Student: The target is a lysozyme from Gammaproteobacteria, possibly just one domain of it: MSHAKKISNDFAPGPELYVRVRQGFVGQDSSLNRWCIENGVNRHSAMSCLKGVWNGPKGRALRQKIIEASGISN

The starting binder is a nanobody, numbered sequentially along its chain: EVQLVESGGGLVQPGGSLRLSCAASGRTSSIDEAGWFRQAPGKGRELVASIGIRGGSTYYPDSVEGRFTISRDNAKRMVYLQMNSLRAEDTAVYYCAAIVDLDLTEDYQYWGQGTQVTVSS

This is the structural model for those sequences.
Amino acid sequence: MSHAKKISNDFAPGPELYVRVRQGFVGQDSSLNRWCIENGVNRHSAMSCLKGVWNGPKGRALRQKIIEASGISN
Amino acid sequence: EVQLVESGGGLVQPGGSLRLSCAASGRTSSIDEAGWFRQAPGKGRELVASIGIRGGSTYYPDSVEGRFTISRDNAKRMVYLQMNSLRAEDTAVYYCAAIVDLDLTEDYQYWGQGTQVTVSS
């Protein structure tokens, strides 16, 4: 049986998603900023994609990666 | 205790180019992120570029994307802003800024005194 990962497309981009993602990392005793540093991601790019300001193919891919890393679910 | 000093500002014609430099001194090995901000008269400061010092990842807002390039030389403790295709709306005082320990704060803690860029024919 596959342990399917949560589908990130269930999360609408926007300020709420940004808050939820940050909360997810805090729940892991970490932070979005720490994840960005560790993964070579500029934190302004991370915020932009989570809020939906950056919404092209690369922005959507980064958003999904961050959502998965944060462990949040609907 | 980080000191930042900008240089390279000046008067330039529309369509021209200018390269700003930011020299960092003090405890510069602790810097996690650097950014360039600008402030036109009567306006708030706006971020125009940021760079992660260790990873080199960059960010630009739409207003300058494709025209401005931030870079760093960690060995020389320098951060640069290459500005191309300059427009009158780019006229502002430009500030270099830095964050130490990004995991604890997102506020830029250290600021230079600024360098004036004027785009005028």

Where do they meet?

Tutor: At a mostly helical patch of the target that includes Arg22, Asn33, Arg34, Ile37, Arg43, His44 and Ser45, plus loop residues Ser31, Gly40, Val41 and Asn42. All the structures and outcomes we discuss are model predictions, and none comes from an experiment.

The binder's CDR2 meets target Asn42 through Ser50, Ser57 and Tyr59, while framework Leu47 rests against target His44. In CDR1, Glu33 forms a salt bridge with target Arg43. In CDR3, Asp103 and Glu106 pair with target Arg34 and Arg22, and Leu102 lies against target Ile37. Each mutant is compared with the incumbent, the best design so far.

Student: What does the swap Leu102Ile do in the binder's CDR3?

Tutor: The calculation has no real preference, so the starting design stays. Isoleucine keeps leucine's contacts with target Asn33, Ile37 and Arg43, including the backbone hydrogen bond to Asn33. Binder Glu106 loses its hold on target Asn33, at no evident cost.

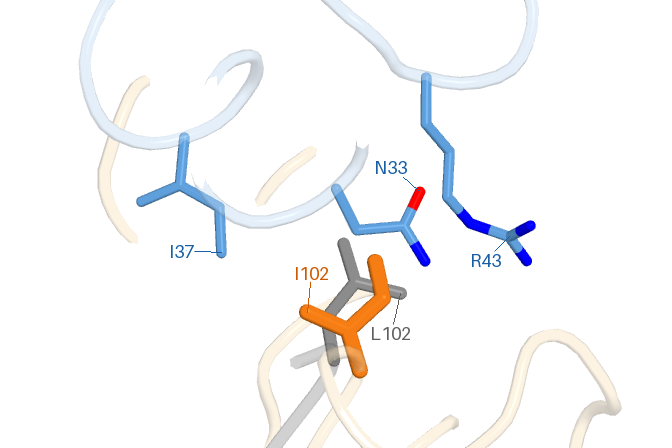
Leu102Ile beside target Asn33, Ile37 and Arg43, with the old side chain gray, the new one orange and target residues blue. Each close-up shows one of several predicted models, with close polar atoms joined by dashes; the text counts only contacts that most of the models share.

Student: What about Asp103Lys, next door?

Tutor: Predicted binding is about the same, and Asp103 stays. Aspartate hydrogen-bonds to target Ser31 and forms a salt bridge with target Arg34. Lysine gives up both and puts a positive charge near that arginine. The contacts don't explain why this is tolerated, though exposed salt bridges often contribute little because water competes for the charges.

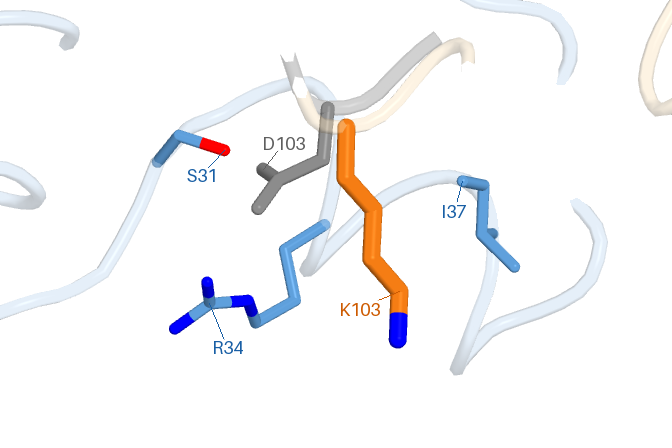
Asp103Lys with target Ser31, Arg34 and Ile37.

Student: And Arg54Leu, in CDR2?

Tutor: It makes no clear difference to the prediction and is not kept. The arginine only grazes target Ile37, and leucine finds no lasting contact, so there seems to be little at stake.

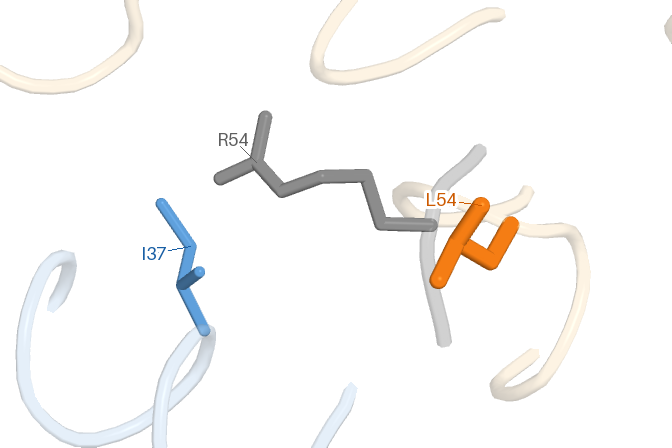
Arg54Leu with target Ile37.

Student: How does Ser57Ala fare in the same loop?

Tutor: This mutant is a better predicted binder and becomes the incumbent. Alanine still sits against target Val41 and Asn42, and its backbone still hydrogen-bonds to Asn42. Only the bond from serine's hydroxyl to the Asn42 backbone goes. Perhaps that bond does not repay the cost of stripping water from the hydroxyl, and a methyl group suits the snug spot better.

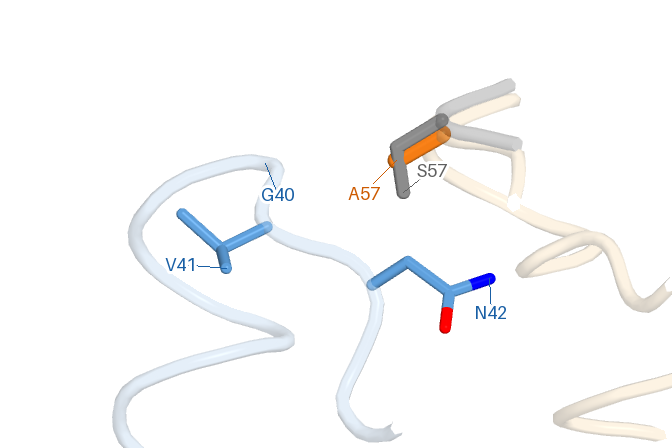
Ser57Ala with target Gly40, Val41 and Asn42.

Student: What happens with Ser50Tyr?

Tutor: The calculation strongly disfavors it, so Ser50 remains. Serine hydrogen-bonds to target Asn42 and His44, and also to Asn42 through its backbone. The mutant cannot be placed reliably on the target, so there are no new contacts to read. A plausible inference is that tyrosine's ring cannot fit where the small serine does.

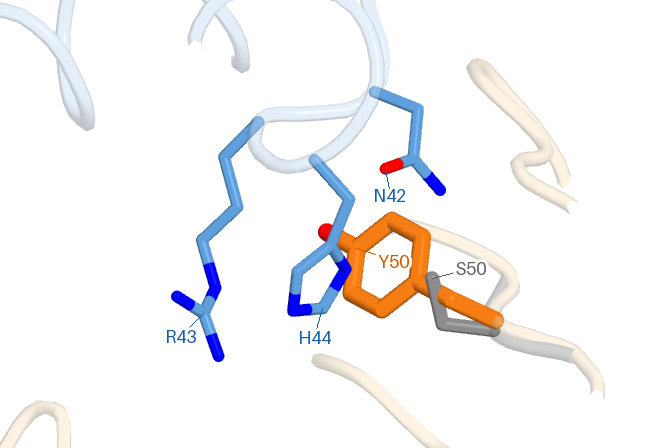
Ser50Tyr laid onto the earlier design's pose, with target Asn42, Arg43 and His44.

Student: Is there room for Gly52Met, also in CDR2?

Tutor: Gly52Met is favored by the calculation and joins Ala57 in the incumbent. Glycine, having no side chain, hardly reaches target Asn42, whereas methionine settles against it. The flexible side chain probably fills space that was empty.

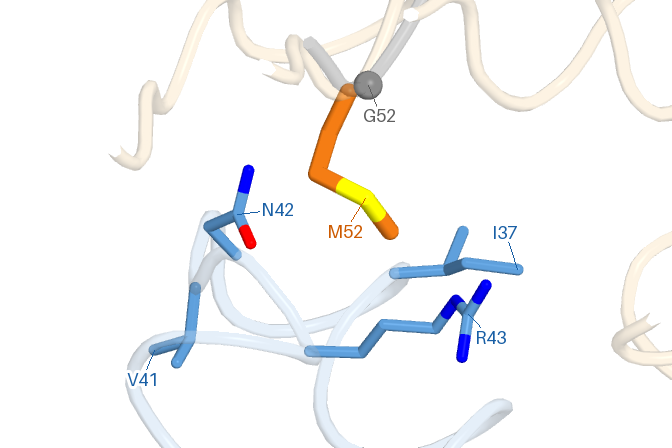
Gly52Met with target Ile37, Val41, Asn42 and Arg43.

Student: What does Leu102Ile do on this new background?

Tutor: Now it gives a much poorer predicted binder, and leucine stays. Isoleucine touches the same target residues, Asn33, Ile37 and Arg43, and adds a backbone hydrogen bond to Asn33 that this incumbent lacks. Elsewhere, binder Ser50 loses its bond to target His44 while binder Glu33 gains one. Binder Glu106 no longer leans on target Asn33, and binder Arg54 meets target Ile37.

These shifts don't clearly explain the size of the drop, but a swap that is neutral in one design can evidently be costly in a close relative.

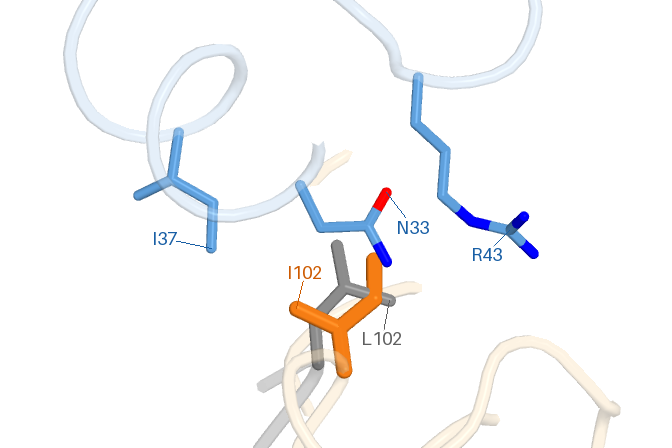
Leu102Ile with target Asn33, Ile37 and Arg43.

Student: How about Thr58Gly in CDR2?

Tutor: It is heavily disfavored in the prediction and is dropped. Threonine only skims target Asn42 and Ser45, and glycine skims Asn42. The larger change is next door: binder Ala57 loses its contacts with target Val41 and Asn42, including the backbone hydrogen bond, although binder Met52 gains target Ile37. Threonine favors extended strands and glycine loosens them, so Thr58 probably holds its neighbor in place.

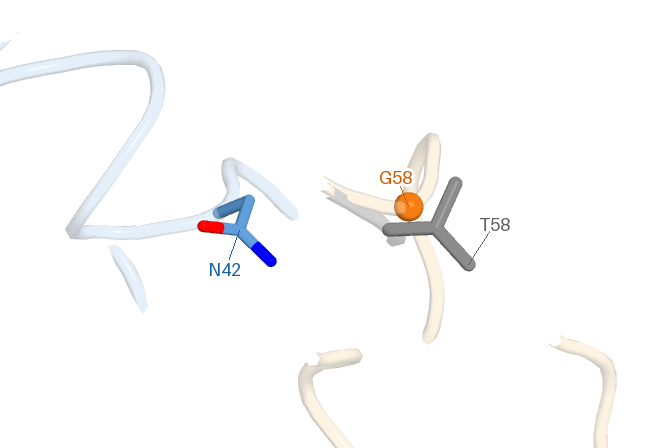
Thr58Gly with target Asn42.

Student: And the following residue, with Tyr59Arg?

Tutor: That mutant is a far poorer predicted binder, so Tyr59 is retained. Arginine keeps tyrosine's contacts with target Asn42, His44 and Ser45 and also reaches target Trp54. However, the hydrogen bond to target His44 passes from binder Ser50 to binder Glu33, and binder Glu106 stops resting on target Asn33. A flat, neutral ring may suit this arginine-rich site better than a flexible, positive chain.

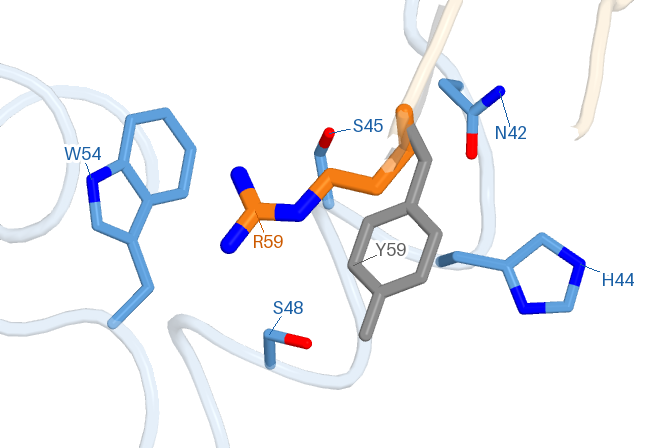
Tyr59Arg with target Asn42, His44, Ser45, Ser48 and Trp54.

Student: What comes of Ala57Trp?

Tutor: The calculation comes down hard against it, and alanine stays. Tryptophan keeps the contact and backbone bond with target Asn42, but touches target Gly40 in place of Val41. The ring is likely too large for alanine's niche.

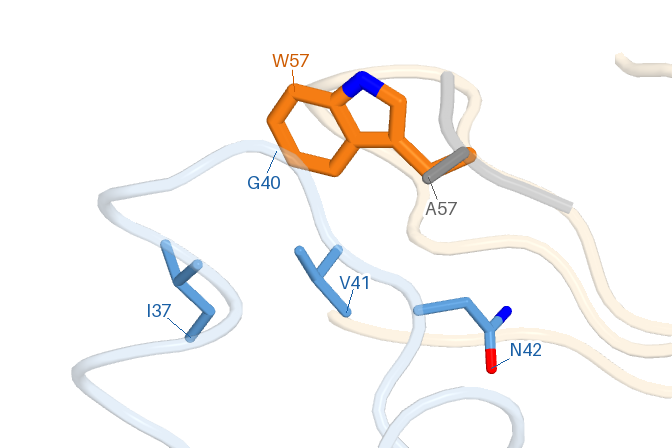
Ala57Trp with target Ile37, Gly40, Val41 and Asn42.

Student: Back in CDR3, what about Tyr108Asn?

Tutor: It is a much poorer predicted binder and is set aside. Tyrosine makes only glancing contact with target Arg43 and His44, yet the mutant has no dependable binding pose. Those contacts hardly account for it. The ring may instead support the shape of CDR3.

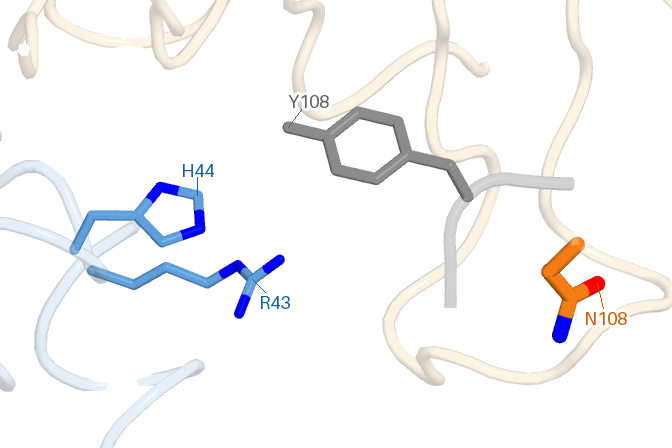
Tyr108Asn laid onto the earlier design's pose, with target Arg43 and His44.

Student: What is the outcome for Glu106Trp?

Tutor: Strongly disfavored by the calculation, which leaves Glu106 in place. Glutamate forms a salt bridge with target Arg22 and a hydrogen bond with target Asn33. Tryptophan lies against target Arg22, Leu32 and Asn33 and keeps the backbone bond to target Arg43, while binder Glu33 gains a bond to target His44. The ring makes neither of glutamate's polar links, and its extra surface apparently cannot replace them.

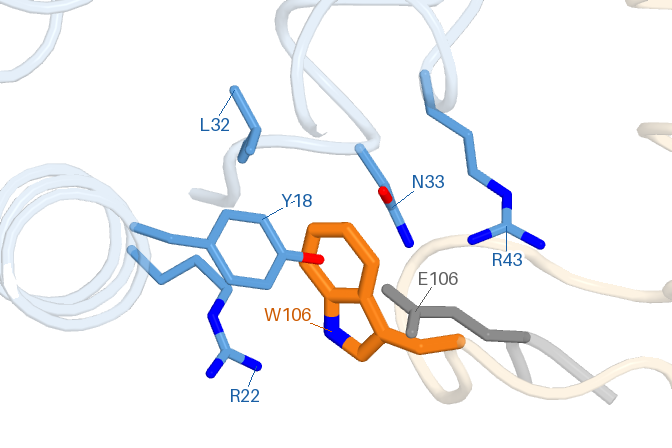
Glu106Trp with target Tyr18, Arg22, Leu32, Asn33 and Arg43.

Student: And Tyr108Asp?

Tutor: This too is a far poorer predicted binder, and the incumbent stands. Tyrosine's light contact with target Arg43 and His44 again gives way to an uncertain pose. An acid might seem a match for Arg43, but both short polar replacements fare badly, which points to a need for the ring's bulk.

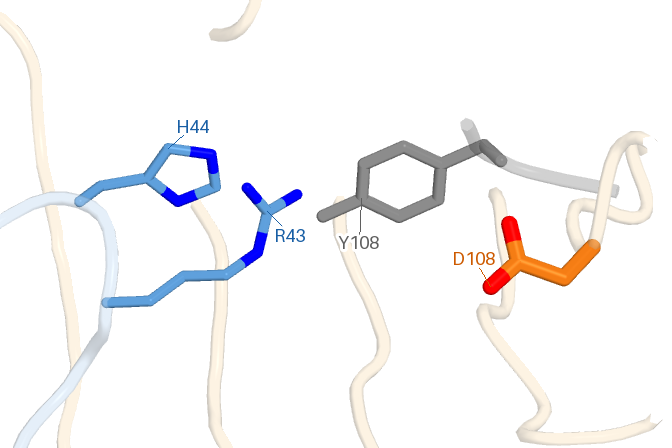
Tyr108Asp laid onto the earlier design's pose, with target Arg43 and His44.

Student: How does Met52Gln compare?

Tutor: The two are about level in the prediction, so methionine stays. Glutamine trades the packing against target Asn42 for hydrogen bonds to the backbone of target Cys36 and Val41. Both side chains are long and unbranched near the backbone, so shape may matter more here than polarity.

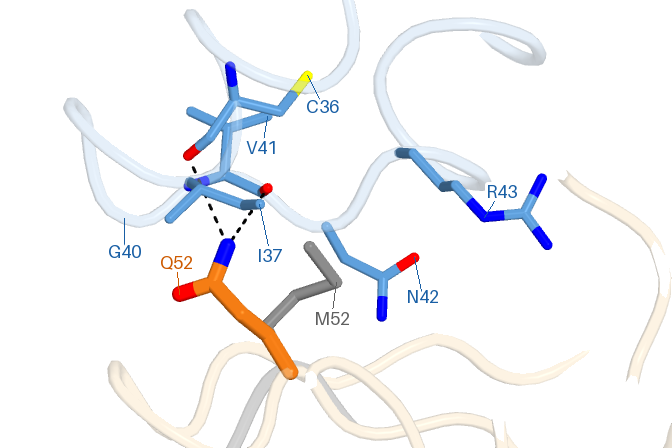
Met52Gln with target Cys36, Ile37, Gly40, Val41, Asn42 and Arg43.

Student: What does Ala57Thr give?

Tutor: A much poorer predicted binder, so Ala57 is kept. Threonine retains the backbone bond to target Asn42 and restores the side-chain bond that serine made. Like tryptophan, though, it touches target Gly40 and loses Val41. Alanine and serine both keep Val41, which suggests that even threonine's extra methyl group is too much.

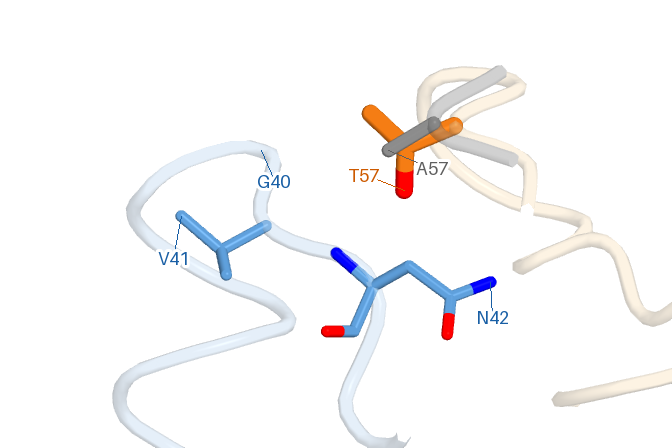
Ala57Thr with target Gly40, Val41 and Asn42.

Student: And Met52Phe?

Tutor: The calculation disfavors it by a wide margin, and Met52 remains. Beyond methionine's contact with target Asn42, the ring reaches target Cys36, Ile37, Val41 and Arg43. But binder Ser50 loses its backbone bond to target Asn42, and binder Ala57 comes off target Val41. The rigid ring seems to displace its neighbors, which methionine and glutamine avoid.

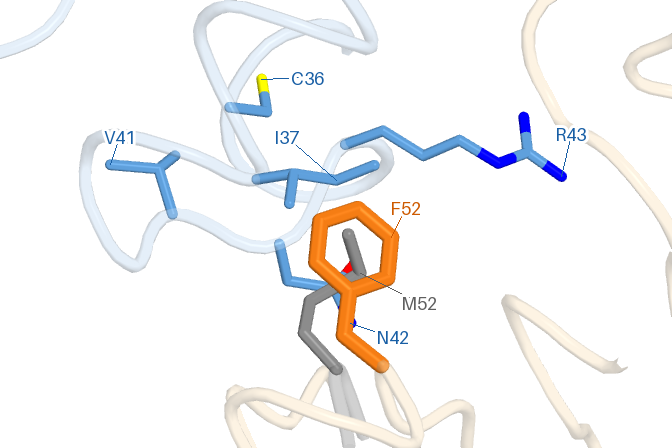
Met52Phe with target Cys36, Ile37, Val41, Asn42 and Arg43.

Student: What about Gly55Ser, in CDR2?

Tutor: It is a better predicted binder and takes over as the incumbent. Glycine has no lasting contact with the target, while serine rests against target Gly40, and binder Met52 now also reaches target Ile37. The small side chain probably helps the loop sit more closely.

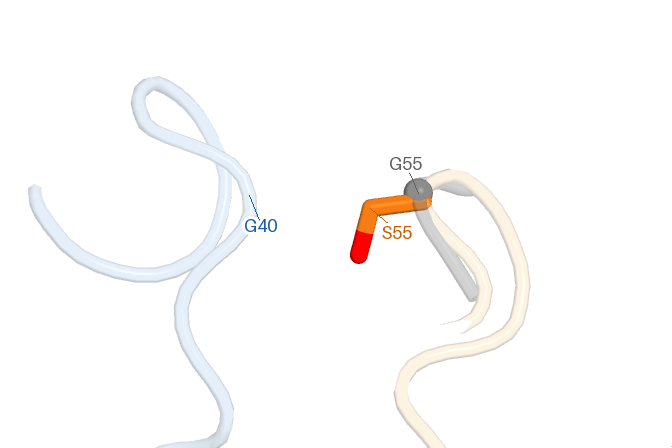
Gly55Ser with target Gly40.

Student: Where does that leave the design?

Tutor: The best overall carries Gly52Met, Gly55Ser and Ser57Ala, all in CDR2. It is a far better predicted binder than the start, with a confidently modelled interface: EVQLVESGGGLVQPGGSLRLSCAASGRTSSIDEAGWFRQAPGKGRELVASIMIRSGATYYPDSVEGRFTISRDNAKRMVYLQMNSLRAEDTAVYYCAAIVDLDLTEDYQYWGQGTQVTVSS

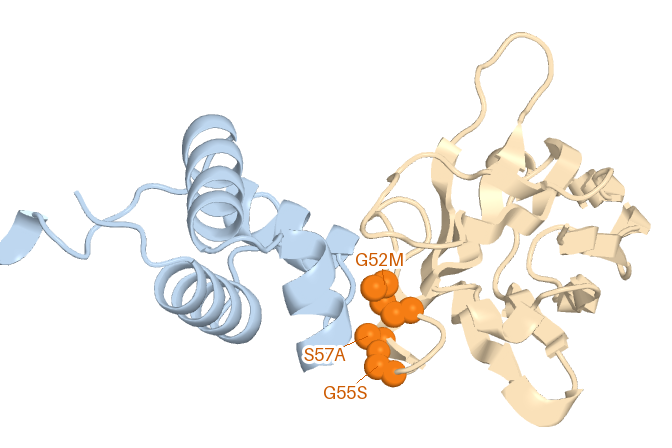
The whole final complex, with the target pale blue, the binder pale orange and the side chains that differ from the start as orange spheres.

Student: So what does this target want from a binder?

Tutor: The predictions favor a close fit of CDR2 around target Gly40, Val41 and Asn42. On the binder, that means a small hydrogen-bonding serine at 50, a flexible methionine or glutamine at 52, serine at 55 and alanine at 57. Thr58 appears to brace them, and Tyr59 covers target Asn42 and His44.

In CDR3 they favor Leu102 against target Asn33, Ile37 and Arg43, Glu106 paired with target Arg22, and tyrosine at 108. Binder Glu33 and Leu47 contact target Arg43 and His44 but are never varied, while positions 54 and 103 each tolerate the swap tried.

The calculation argues against rings at 50, 52, 57 and 106, threonine at 57, glycine at 58, arginine at 59, short polar residues at 108 and, in the improved design, isoleucine at 102. It tends to favor modest side chains that fill gaps while leaving their neighbors' contacts intact.